The target is the DUF7344 domain-containing protein from Natrinema.

Target sequence: MNTGVDAPSPDLDTLYDLLSAARRRYVLYYFLKYDQATVDELGQRIAAREHEGSIEGESAELVEAVTVSLIHKHVPRLADHGLVTYDRRNDEIGVGERFEAIRETVERARKDEEVEPIEIDSDAPRSFRYSDPVTEPTSDE

Starting minibinder sequence: GQSRKSYIKVFELLLQEYKEENEIDGPTYKRYEKIYQLLKNSDEEEAKKILKEQFTPKEIRYLLKFLDLTLKQ

This is the structural model for those sequences.
Amino acid sequence: MNTGVDAPSPDLDTLYDLLSAARRRYVLYYFLKYDQATVDELGQRIAAREHEGSIEGESAELVEAVTVSLIHKHVPRLADHGLVTYDRRNDEIGVGERFEAIRETVERARKDEEVEPIEIDSDAPRSFRYSDPVTEPTSDE
Amino acid sequence: GQSRKSYIKVFELLLQEYKEENEIDGPTYKRYEKIYQLLKNSDEEEAKKILKEQFTPKEIRYLLKFLDLTLKQ
Repeated sequence: MNTGVDAPSPDLDTLYDLLSAARRRYVLYYFLKYDQATVDELGQRIAAREHEGSIEGESAELVEAVTVSLIHKHVPRLADHGLVTYDRRNDEIGVGERFEAIRETVERARKDEEVEPIEIDSDAPRSFRYSDPVTEPTSDE
Repeated sequence: GQSRKSYIKVFELLLQEYKEENEIDGPTYKRYEKIYQLLKNSDEEEAKKILKEQFTPKEIRYLLKFLDLTLKQ
């Protein structure tokens, strides 16, 4: 009887707990458009978002703090639930086997948050390069 | 030593956070708990070996950064 045709889906409570952290949401938003990243790339992009950085070059301290949390907390938790893969030896994060089951929910959350950088105005964002810079969310104090 | 105690503290903080988020049944929590118990039952030399077997050098540096950032108000 173990010929399951369906991939396990996350419990609804689990899914919303995973979506409750901005850093986890931004990781998932990234994978709406791309299929691979290093943890350093995600750390830099997320730190830029959190700073809403009018500062040229986000703080190295903030980038480190974000990256540390991704490596030991957020990415492993997403991977535990099959939403991403995490190859720690190669520092590679990819799309998990259960991501498609939640893609529409992630897309809706992205729209509700009004996050733009993942949908940059390029026709085929994956056809050219993975690593486009996210350089200018600005905010006032 | 000092480094073994520092790593033990890192895993205490990580395990507590996973508990607060109800993630104790997942494979990462179970992996971290196992590492934590191994470290507590080791001396300094064995602790270094455990960490090298369980983590890349980059991951080890980020464990210490996690502690530093958490303890620096």

All structures and effects described here come from computation, and none has been measured in an experiment.

The first design carries Y62H and ranks lower than the starting sequence. Tyr62, in the binder's fourth helix, rests against the target's Thr67, Val68 and Ile71. Histidine keeps Val68 and Ile71 and touches Glu64, but loses Thr67. The smaller, more polar ring probably covers this largely nonpolar patch less well, and Tyr62 stays.

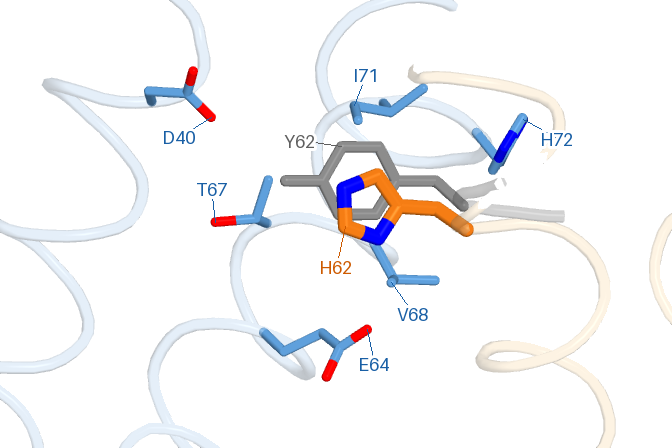
Y62H beside the target's Thr67, Val68 and Ile71, with the old side chain gray, the new one orange and target residues blue. Each close-up shows one of several predicted models, with close polar atoms joined by dashes; some don't hold up in repeat predictions, and the text doesn't count them.

With Y18F/E21R, both in the first helix, predicted binding is improved. Phe18 still lies against the target's Lys73 and Arg77, though without the tyrosine's hydrogen bonds to the backbone of His72 and Lys73. Arg21 trades the glutamate's salt bridges with the target's Arg24 and Arg77 for one with Asp17 and a hydrogen bond to Ser20, while sitting close to both positive arginines. This design alone cannot apportion the gain. It becomes the parent sequence, on which further changes are made.

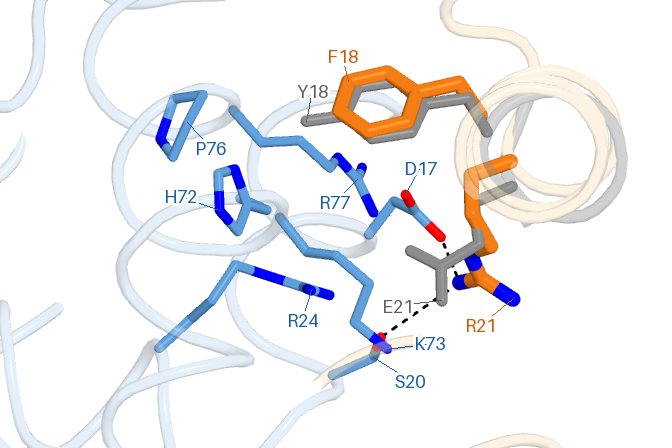
Y18F/E21R with the target's Asp17, Ser20, Arg24, Lys73 and Arg77.

E23R gives weaker predicted binding. Glu23, in the loop after the first helix, forms a salt bridge with the target's Arg77 and a hydrogen bond with His81. Arginine makes no lasting contact, and the binder's Arg21 also comes away from Arg77. Repulsion between like charges is the likely cause, and the change is dropped.

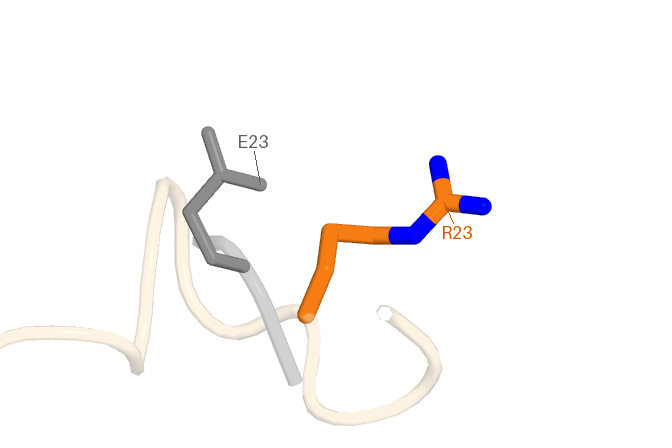
E23R, with the old binder laid onto the new pose and no target residue near enough to be drawn.

The R31F/Y62L design underperforms in silico by a wide margin. Phe31, in the second helix, removes a positive charge near the target's Arg88 but finds no partner. Leu62 retains the target's Glu64 and Val68 while losing Thr67 and Ile71. Contacts shift elsewhere too, with the binder's Lys58 losing its salt bridge to Asp91. Either change could be responsible, although the result fits a preference for a large ring at position 62. Neither is kept.

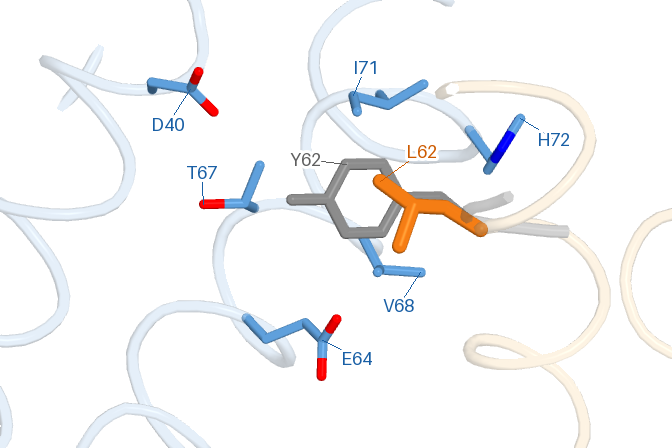
Y62L near the target's Glu64, Thr67, Val68 and Ile71.

Restoring glutamate with R21E leaves predicted binding essentially unchanged. The binder gives up its links to the target's Asp17 and Ser20 and regains the salt bridges with Arg24 and Arg77, so this mixed-charge surface seems to accommodate either sign. Since the design differs from the start only by Y18F, that change probably supplied most of the earlier gain, for reasons the contacts do not reveal. The parent sequence keeps Arg21.

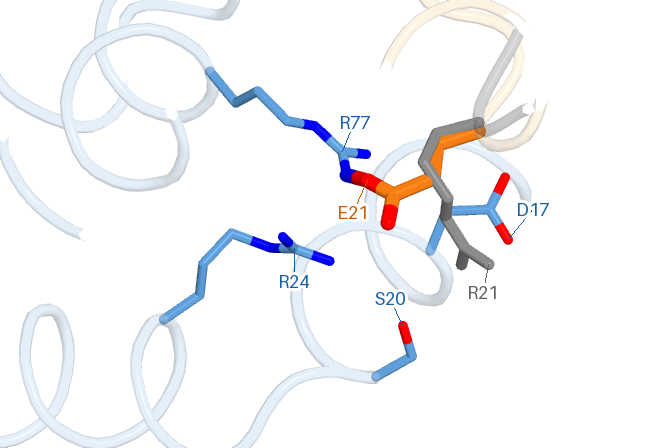
R21E among the target's Asp17, Ser20, Arg24 and Arg77.

Predicted affinity is lower for E23S/G26M. Ser23 only grazes the target's Arg77, losing both the salt bridge and the hydrogen bond to His81. Met26 lies against the target's Asp80 and His81, where glycine made only faint contact with Asp80. The added surface may fail to repay the loss of the acid, but the methionine could carry a cost of its own. Both are discarded.

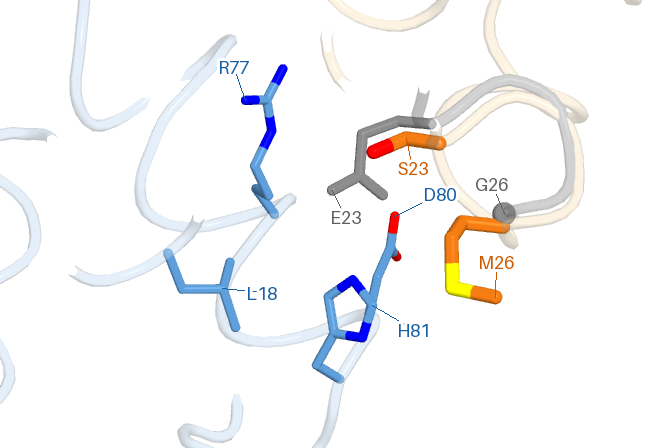
E23S/G26M near the target's Arg77, Asp80 and His81.

E23D outperforms the parent sequence in silico. Aspartate preserves the salt bridge to the target's Arg77 and the hydrogen bond to His81, and no longer sits close to the negative Asp17. The binder's Arg21 also moves clear of the target's Arg24, while Phe18 loses touch with Lys73. A shorter acid plausibly keeps the useful pairing with less repulsion. Asp23 joins Phe18 and Arg21 in the parent sequence.

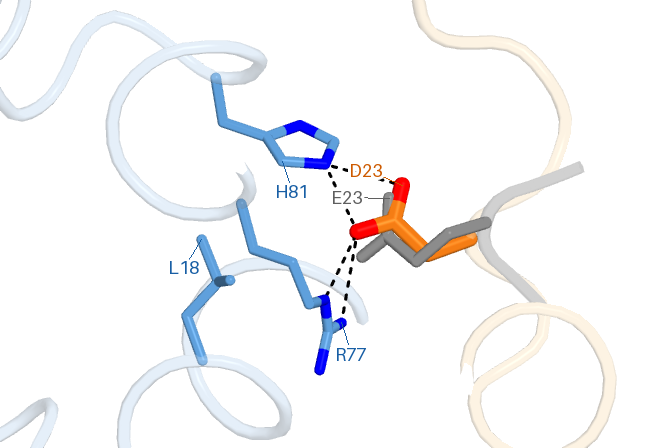
E23D beside the target's Arg77 and His81.

E53K/K58R ranks level with this new parent sequence and is not adopted. Position 53, in the third helix, only brushes the target's Arg89 whichever charge it carries. In the fourth helix, Arg58 forms the same salt bridges with the target's Asp40 and Asp91 as lysine does.

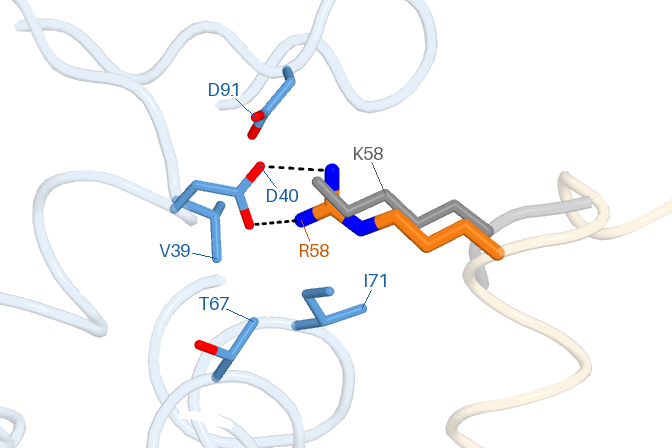
K58R with the target's Asp40 and Asp91.

On its own, K58R again leaves predicted affinity about the same. The bridges to the target's Asp40 and Asp91 persist, suggesting that either long, positive side chain serves this acidic pair. Lys58 is retained.

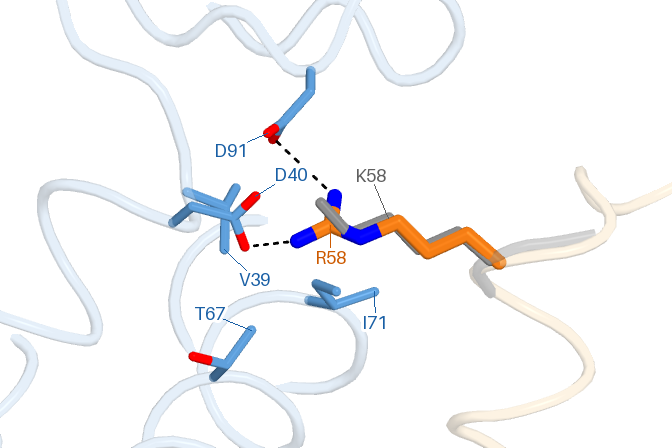
K58R near the target's Val39, Asp40, Ile71 and Asp91.

I8V makes no appreciable difference to predicted binding. Neither side chain at this first-helix position engages the target, so removing a methyl group appears to be tolerated without benefit. Ile8 remains.

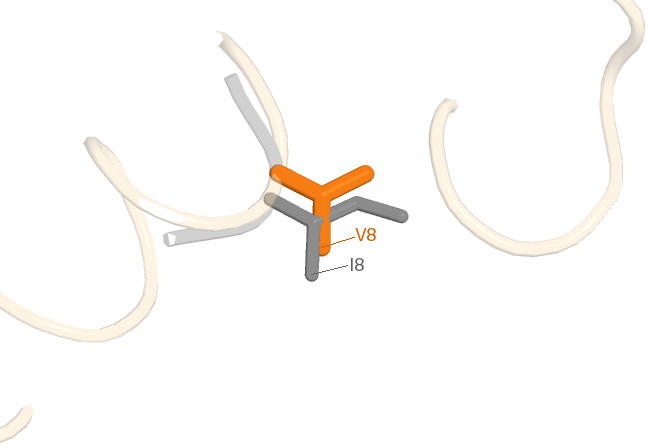
I8V, with no target residue within drawing range.

For F55Y, predicted binding is reduced. Phe55, in the loop before the fourth helix, leans on the target's His72. Tyrosine meets Arg88 instead, and the binder's Glu59 also loses its side-chain packing with His72. The added hydroxyl may be awkward to accommodate here, and the phenylalanine is kept.

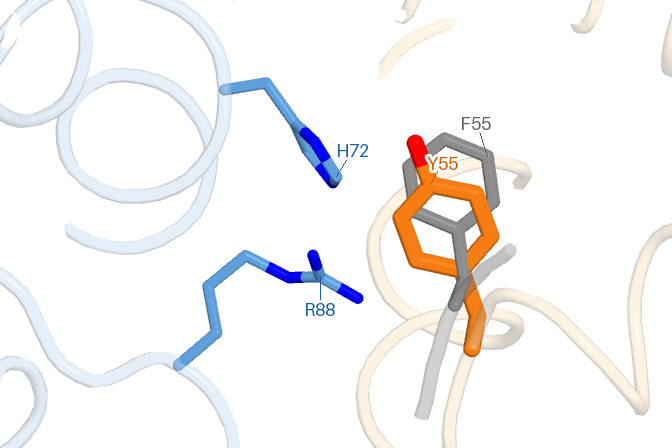
F55Y with the target's His72 and Arg88.

The R21K design ranks lower and is set aside. Lysine still touches the target's Arg77 but lacks the arginine's salt bridge and packing with Asp17, and the binder's Glu59 again loses packing with His72. The missing bridge may contribute, but it cannot be a general requirement, since glutamate at position 21 does as well without it.

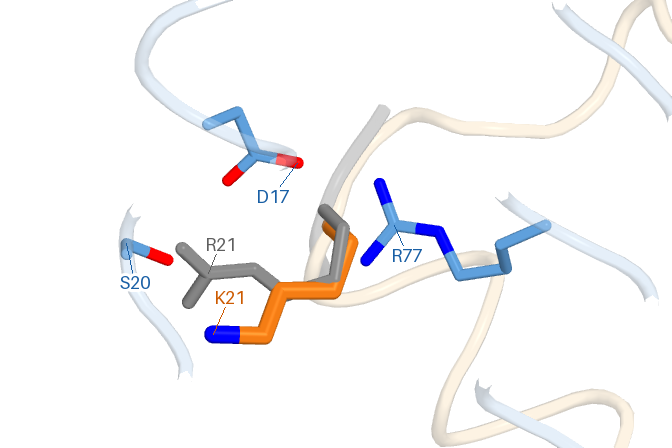
R21K near the target's Asp17, Ser20 and Arg77.

S6K/K58R performs on a par with the parent sequence in silico. Position 6, early in the first helix, stays clear of the target as either serine or lysine, and Arg58 once more pairs with the target's Asp40 and Asp91. Neither change is carried forward.

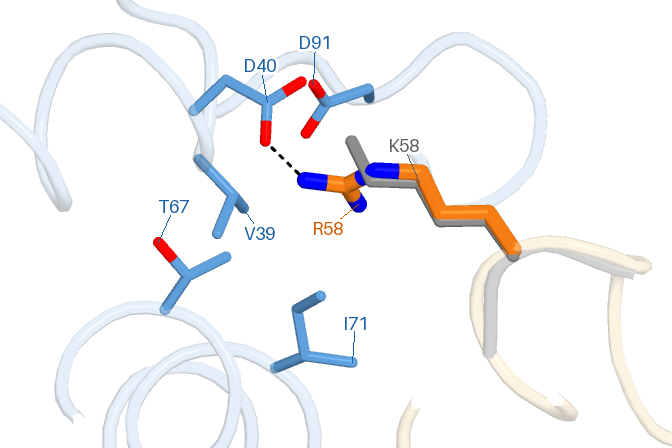
K58R alongside the target's Asp40, Thr67 and Asp91.

With R21K/F55L, predicted binding is about unchanged. Here Lys21 does form a salt bridge with the target's Asp17. Leu55 leaves the target's His72 and only skims Arg88, while the binder's Arg31 and Thr56 settle against Arg88 and Leu63 parts from His72. These shifts may offset one another, though the contacts do not clearly explain why the pair fares better than R21K alone. They do suggest that contact between position 55 and His72 is dispensable. The parent sequence stands.

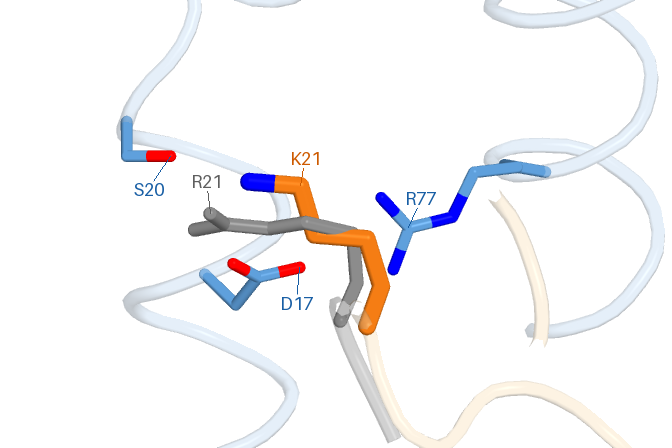
R21K with the target's Asp17 and Arg77.

Q54Y/E59D likewise brings no clear shift in rank. Tyr54, in the third helix, loses the backbone hydrogen bond to the target's Arg88. Asp59, in the fourth, keeps the salt bridge to Arg88 and the backbone hydrogen bond with His72, but now rests against Ile71. The binder's Phe55 and Thr56 gain contact with Arg88, perhaps compensating for what is lost. The pair is not taken up.

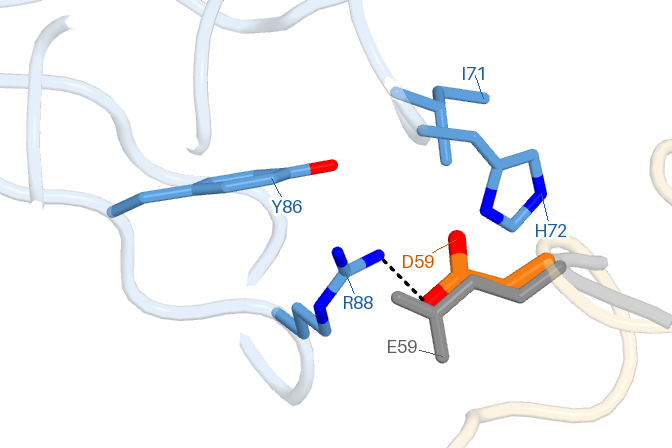
E59D among the target's Ile71, His72, Tyr86 and Arg88.

E17S/F18Y lowers predicted affinity. Ser17 cannot replace the glutamate's salt bridge with the target's Lys73, and the binder's Leu14 loses its contact with that lysine too. Tyr18 lies against the target's Arg77 as phenylalanine does, without recovering its original hydrogen bonds. The loosened hold on Lys73 and the return of tyrosine could both contribute, and both changes are left behind.

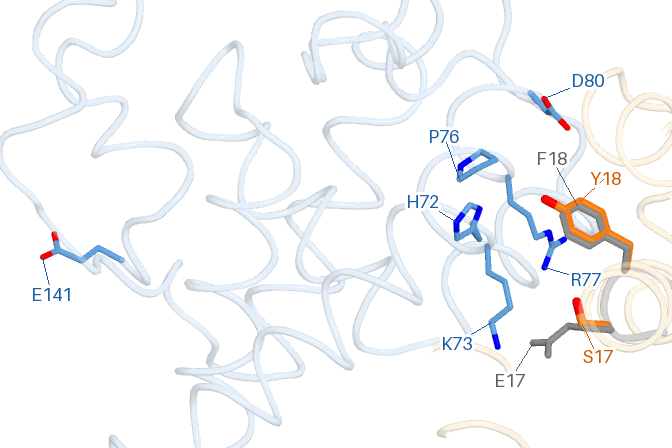
E17S/F18Y near the target's His72, Lys73 and Arg77.

R61K ranks about the same as the parent sequence. Arg61, in the fourth helix, forms a salt bridge with the target's Glu64, which lysine scarcely reaches. That bridge seems to add little, possibly because the binder's Lys65 also pairs with Glu64. Arg61 stays.

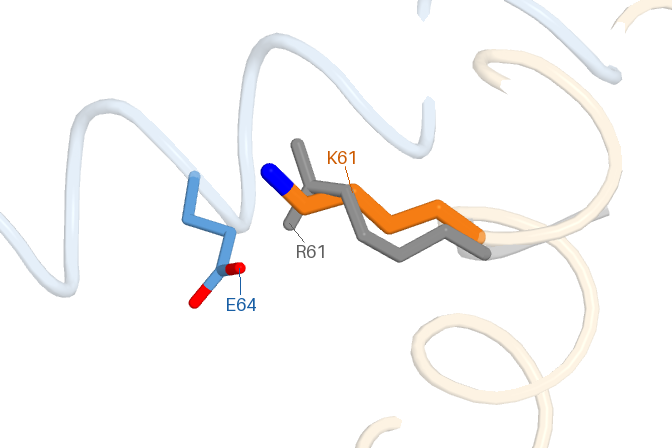
R61K beside the target's Glu64.

The best design overall is Y18F/E21R/E23D, which ranks higher than the start and has a confidently predicted interface.

Final sequence: GQSRKSYIKVFELLLQEFKERNDIDGPTYKRYEKIYQLLKNSDEEEAKKILKEQFTPKEIRYLLKFLDLTLKQ

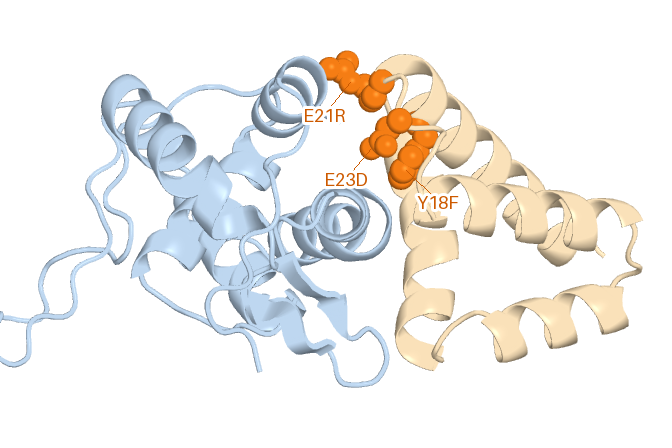
The final complex, with the target pale blue, the binder pale orange and the side chains that differ from the start as orange spheres.

The predictions favor a binder that covers the target's helical surface from Glu64 to His81 with nonpolar side chains and flanks them with complementary charges. Binder position 62 does best with tyrosine over the target's Thr67, Val68 and Ile71. Phenylalanine is favored at 18, against Arg77, and suits 55, beside His72. Position 23 calls for an acid facing Arg77 and His81, with aspartate preferred. Glu17 appears worth keeping opposite the target's Lys73, although it was never changed alone.

Position 21 accepts arginine or glutamate, 58 accepts lysine or arginine opposite the target's Asp40 and Asp91, and 59 keeps its bridge to Arg88 with either acid. The binder's Leu14, Thr28, Tyr32, Leu63, Lys65, Phe66 and Leu69 also line the modelled interface, but their preferences are untested. The changes tried at 6, 8, 53 and 61 offer no gain. The predictions argue against removing or reversing the charge at 23, shrinking the side chain at 62, adding a hydroxyl to Phe55, or introducing lysine at 21 on its own.